# Designing a minibinder for a Ruminococcus DUF3850 protein

The target is a DUF3850 domain-containing protein from a Ruminococcus species.

Target sequence: MSDNVYYVTHELKILPKYFEDVLSGRKTFEIRIEDKAKFNVNDKLLLREFDGKKLTGRKLRAKVTYVLRDEQYCKPGYCIMAIEVISAGHKP

Starting binder: HRITLDFPTEDDLLKMIDHVLKKMRKTGDDVSEMEKVKAELLKHMGDPAKMKEVTDAFNDEFSAFLDKHSPGASQ

All structures and outcomes here are a structural model's predictions, plausible but untested by experiment.

## The binder's strand and its surroundings

Problem: What happens when the binder takes H to W at position 1 and M to F at position 16?

Solution: The design ranks worse, so the starting binder remains the reference, the best design so far. Binder H1 hydrogen-bonds to target H10 and K36 and rests against L12 and F39, whereas tryptophan only leans on K36. In the first helix, F16 keeps methionine's contact with target Y6 and adds N4. Either mutation could be responsible.

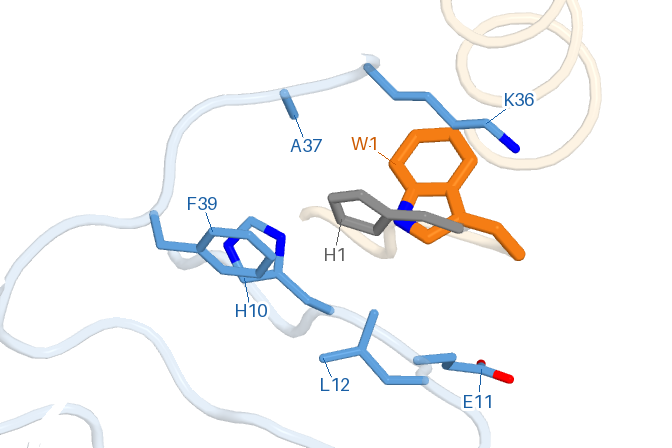
H to W at position 1, with the old side chain gray, the new one orange, and target residues including H10, L12, K36 and F39 blue. Throughout, dashed lines are the polar contacts of just the one model drawn; only those that persist from model to model count as bonds in the text.

Problem: How does D to N at position 6, in the binder's strand, fare?

Solution: It ranks about the same and is not kept. Asparagine preserves the backbone hydrogen bond with target Y7 and adds a hydrogen bond to T9. The negative charge appears dispensable.

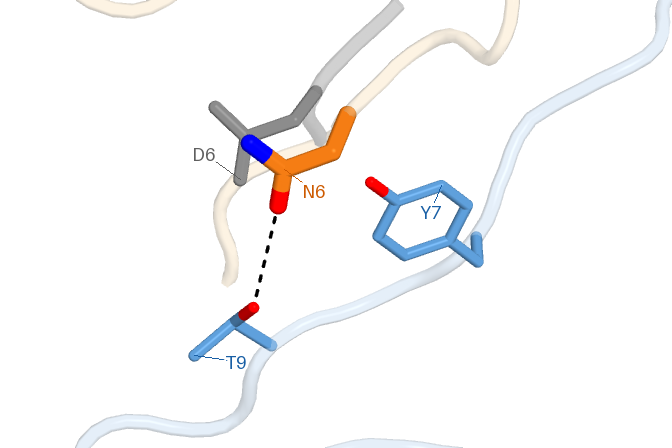
D to N at position 6, with target Y7 and T9.

Problem: What about L to Y at position 5, in the strand, with F to K at position 7, just beyond it?

Solution: The calculation strongly disfavors the pair. Binder L5 lies against target Y6 and V8, and F7 against Y6, but the mutant cannot be placed reliably. More polar side chains may suit this hydrophobic patch poorly.

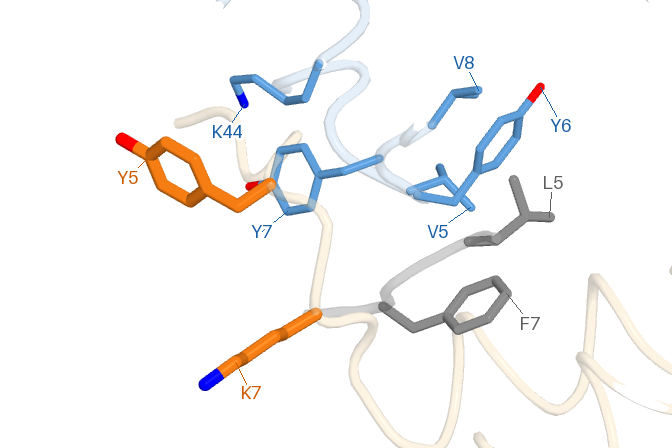
L to Y at position 5 and F to K at position 7, overlaid on the reference pose near target Y6 and V8.

Problem: What follows from I to V at position 3 with V to I at position 20?

Solution: This design ranks better and becomes the reference. In the strand, I3 rests on target A37, while the smaller valine only grazes that area. Position 20, in the first helix, has no lasting target contact either way. Binder D12 gains a hydrogen bond to the backbone of target V5, but the contacts do not reveal which mutation helps.

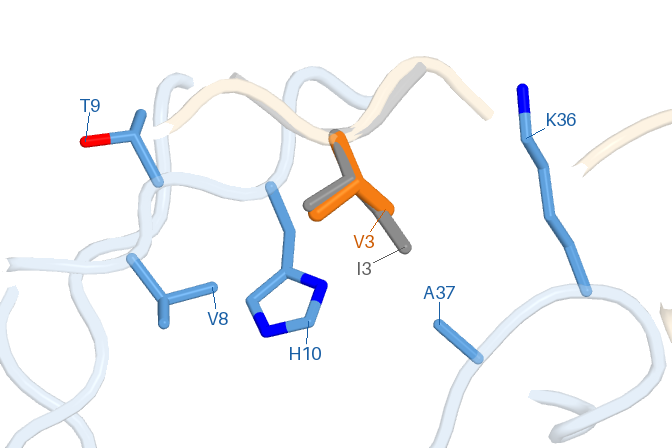
I to V at position 3, with target V8, T9, H10, K36 and A37.

Problem: What do T to H at position 4 and H to E at position 19 do?

Solution: The ranking hardly moves, and neither is kept. Position 4 still pairs with target T9 through its backbone, which either side chain can allow. On the helix, position 19 trades contact with target M1 for a faint brush with N4.

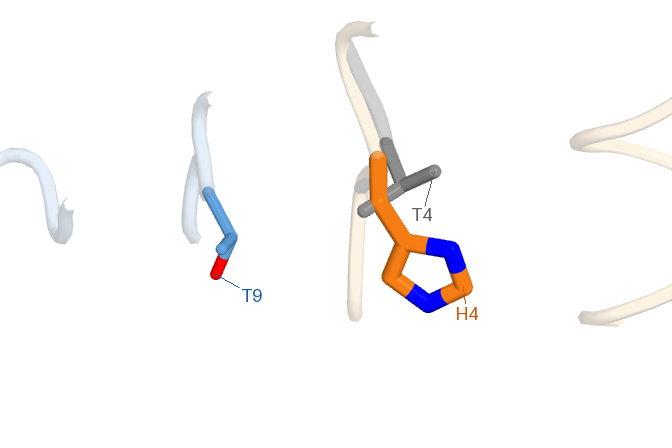
T to H at position 4, with target T9.

Problem: How does the loop after the strand respond to P to V at position 8?

Solution: The design is far inferior by the score. Valine keeps proline's contacts with target V5 and Y7 and even adds a backbone hydrogen bond to V5, though binder D12 loses its own. These changes hardly explain so large a drop. Proline's ring may hold the loop in a useful shape.

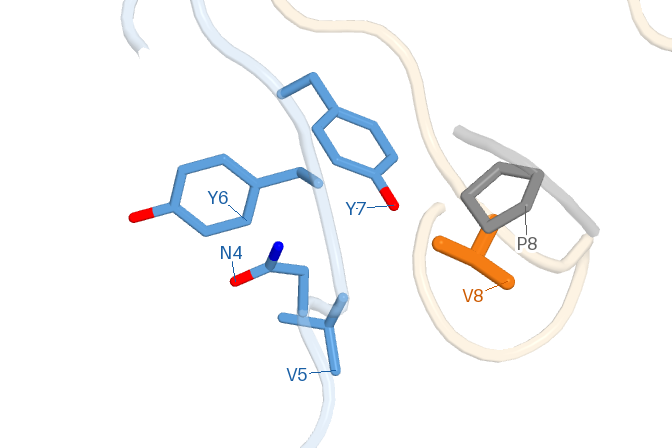
P to V at position 8, with target N4, V5, Y6 and Y7.

Problem: What about R to I at position 2, in the strand, with D to E at position 67, in the third helix?

Solution: The calculation disfavors this design. Position 2 keeps its backbone pairing with target E11, now also leaning on it, and position 67 keeps its salt bridge to target K36. The contacts leave the decline unexplained.

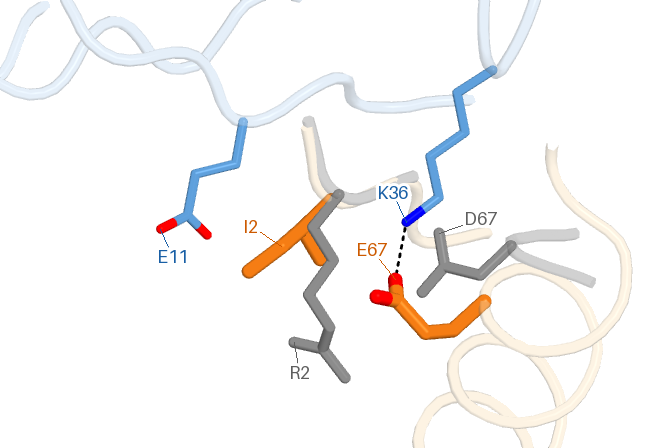
R to I at position 2 and D to E at position 67, with target E11 and K36.

Problem: What does L to H at position 5 do alone?

Solution: It ranks far worse. With leucine no longer against target Y6 and V8, the model finds no dependable arrangement for the complex. A polar ring is probably a poor match for that surface.

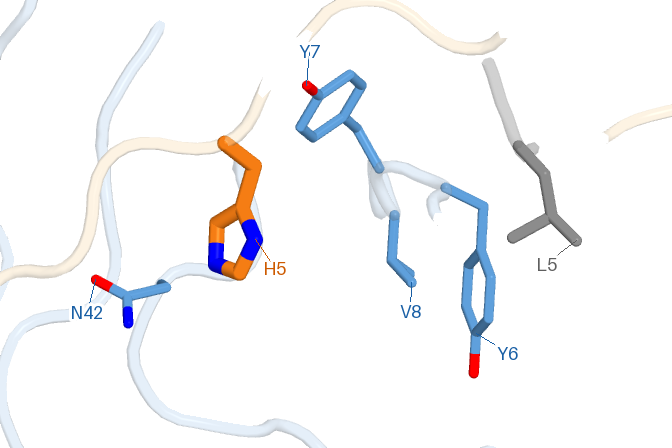
L to H at position 5, overlaid on the reference pose near target Y6, Y7, V8 and N42.

Problem: And L to G at position 5?

Solution: This is also strongly disfavored, and the binder's placement is again uncertain. Glycine offers target Y6 and V8 no side chain and tends to loosen strands, suggesting that the position needs hydrophobic bulk.

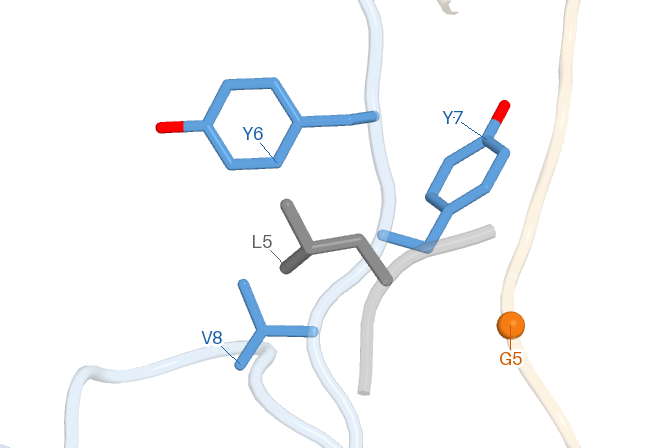
L to G at position 5, overlaid on the reference pose near target Y6, Y7 and V8.

Problem: How do H to M at position 1 and V to M at position 3 fare?

Solution: They rank far worse. Binder M3 settles against target V8, H10 and A37, which valine only skims. Binder M1 gives up histidine's contacts with target H10, K36 and F39 and just brushes E11 and L12. Crowding at position 3 is possible, but the effects cannot be separated.

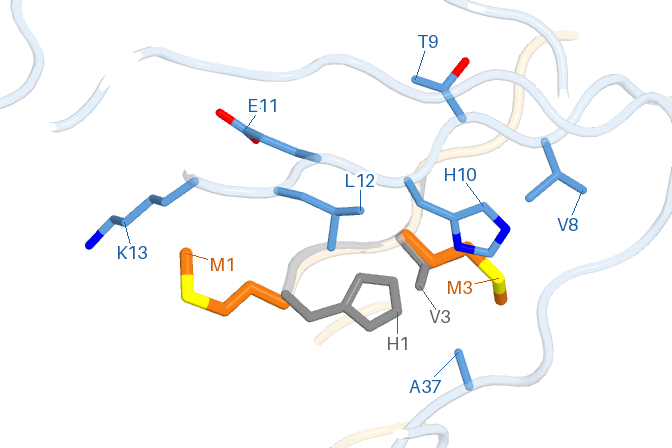
H to M at position 1 and V to M at position 3, with target V8, H10, E11, L12 and A37.

Problem: What comes of R to K at position 2 with F to Y at position 7?

Solution: The design is far inferior by the score. In the reference, R2 pairs with the backbone of target E11 and F7 meets target Y6, but the mutant has no trustworthy placement. Tyrosine's hydroxyl may be hard to accommodate, although lysine could also contribute.

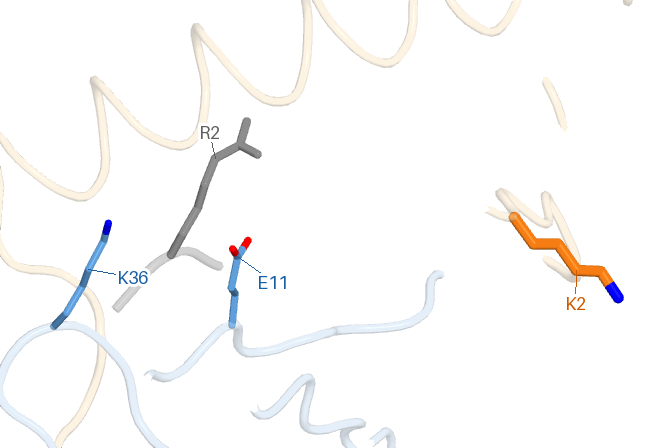
R to K at position 2, overlaid on the reference pose near target E11 and K36.

## The binder's tail and the target's strand

Problem: What happens with S to F at position 74, in the binder's tail?

Solution: The calculation favors it, and it becomes the reference. Serine makes no persistent target contact, while phenylalanine lies against target Y6. The added aromatic packing plausibly outweighs losses elsewhere, including binder D12's hydrogen bond to target V5.

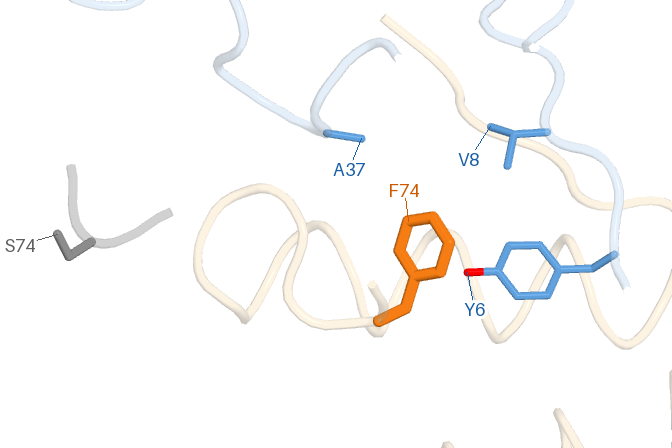
S to F at position 74, with the old binder overlaid on the new pose near target Y6, V8 and A37.

Problem: What does D to E at position 6 change?

Solution: The design ranks about level and is set aside. Backbone pairing with target Y7 survives, as it does with asparagine, so the main chain seems to matter most here.

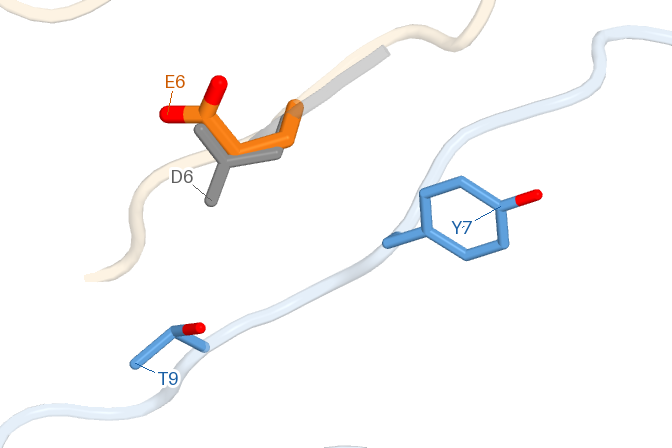
D to E at position 6, with target Y7 and T9.

Problem: How about V to A at position 3 with K to R at position 15, in the first helix?

Solution: The pair ranks far worse. Both positions touch the target only lightly, before and after, yet the binder shifts. Its D6 loses backbone pairing with target Y7, and its P8 leaves target V5 and Y7. Alanine may support the strand less well than branched valine, though arginine's part is unknown.

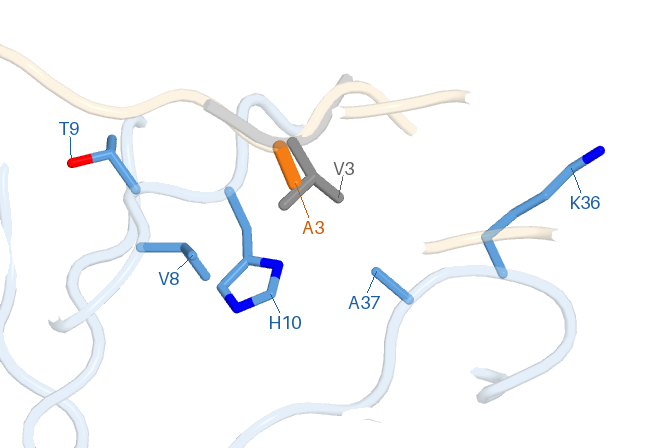
V to A at position 3, with target V8, T9, H10, K36 and A37.

Problem: What is the effect of F to L at position 7?

Solution: It is strongly disfavored by the calculation. Leucine still reaches target Y6, but the binder moves, separating its L5 from target V8 and breaking D6's pairing with target Y7. Phenylalanine's flat ring probably helps seat the neighboring strand.

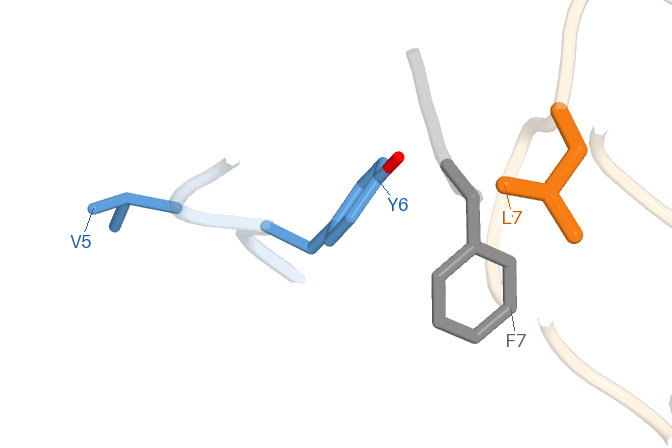
F to L at position 7, with target V5 and Y6.

## The target's K36 loop and the nearby strand

Problem: What does G to E at position 72, in the tail, bring?

Solution: The ranking is essentially unchanged, so glycine stays. A backbone hydrogen bond with target K36 gives way to a salt bridge with target K38, apparently an even trade.

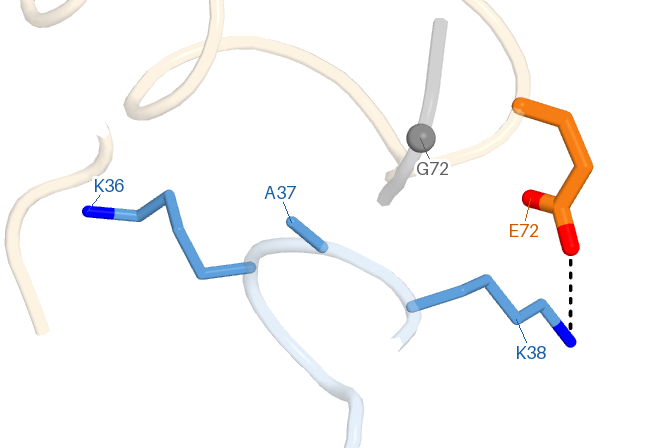
G to E at position 72, with target K36, A37 and K38.

Problem: What happens with K to R at position 22 and S to N at position 63?

Solution: The design is superior by the score and becomes the reference. In the third helix, asparagine hydrogen-bonds to target K36, where the shorter serine has no stable contact. Position 22, in the first helix, engages the target steadily in neither form. Binder H1 and D12 also regain hydrogen bonds to target K36 and V5, respectively. N63 is a plausible contributor, but it is not tested alone.

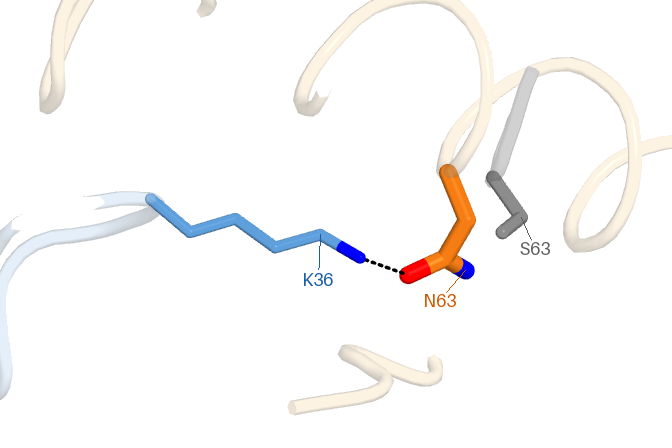
S to N at position 63, with target K36.

Problem: How does L to H at position 5 fare alongside D to K at position 12, in the first helix?

Solution: The design ranks far worse. Histidine keeps leucine's contact with target V8, but lysine loses aspartate's hold on target V5. Binder D6 also loses its pairing with target Y7, and F7 leaves target Y6. Since histidine alone is strongly disfavored in an earlier reference, lysine's share is unclear.

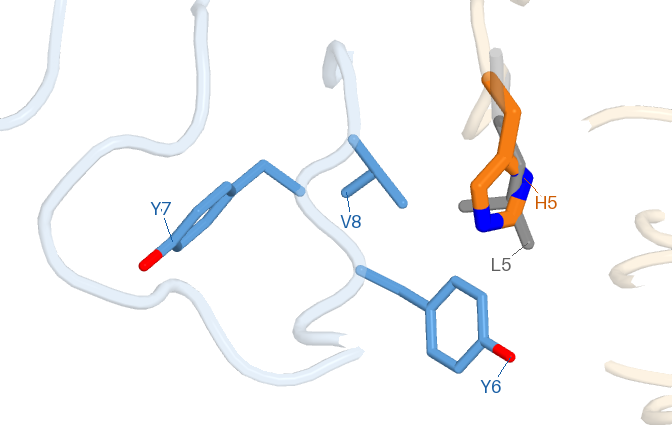
L to H at position 5, with target Y6, Y7 and V8.

Problem: What about H to T at position 1?

Solution: It ranks about the same, and the reference stands. Threonine keeps the backbone hydrogen bond to target K36 but drops histidine's contacts with H10, L12 and F39. Binder V3 and N63 settle against K36, perhaps compensating. Losing histidine's ring therefore seems insufficient to explain the earlier declines involving this position.

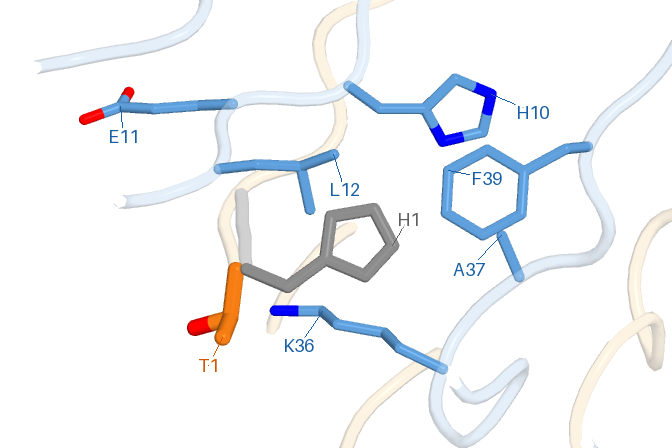
H to T at position 1, with target H10, L12, K36 and F39.

## The whole interface

The best design ranks far better than the start, and its predicted interface is confident. It carries I to V at position 3, V to I at position 20, K to R at position 22, S to N at position 63 and S to F at position 74.

Final binder: HRVTLDFPTEDDLLKMIDHILRKMRKTGDDVSEMEKVKAELLKHMGDPAKMKEVTDAFNDEFNAFLDKHSPGAFQ

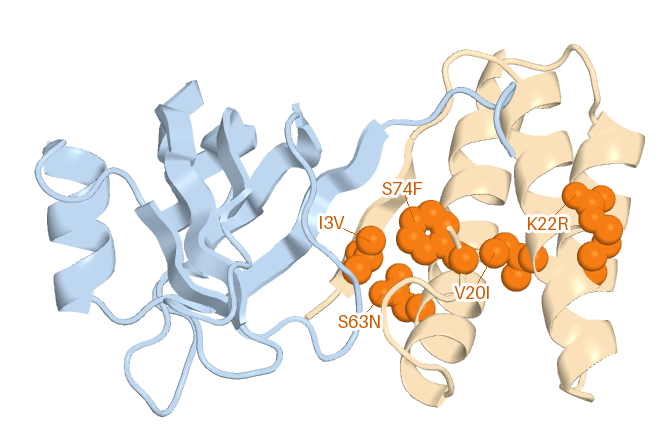
The final complex, with the target pale blue, the binder pale orange and side chains that differ from the start as orange spheres.

The predictions favor a binder strand whose positions 2, 4 and 6 pair through the backbone with target E11, T9 and Y7. Positions 4 and 6 accept the polar replacements tried, and position 1 accepts threonine as well as histidine.

The clearest side-chain preferences are leucine at position 5 against target V8, phenylalanine at positions 7 and 74 against target Y6, and proline at position 8 against target V5 and Y7. The favored design also has valine at position 3, aspartate at position 12 beside target V5, and polar N63 and acidic D67 around target K36, though none of these is tested in isolation.

The calculation argues against histidine or glycine at position 5, leucine at position 7 and valine at position 8. Designs with tryptophan or methionine at position 1, or methionine or alanine at position 3, also rank lower, with less certain cause. Overall, it favors preserving the strand and its hydrophobic anchors while adding contacts from the tail and, possibly, the third helix.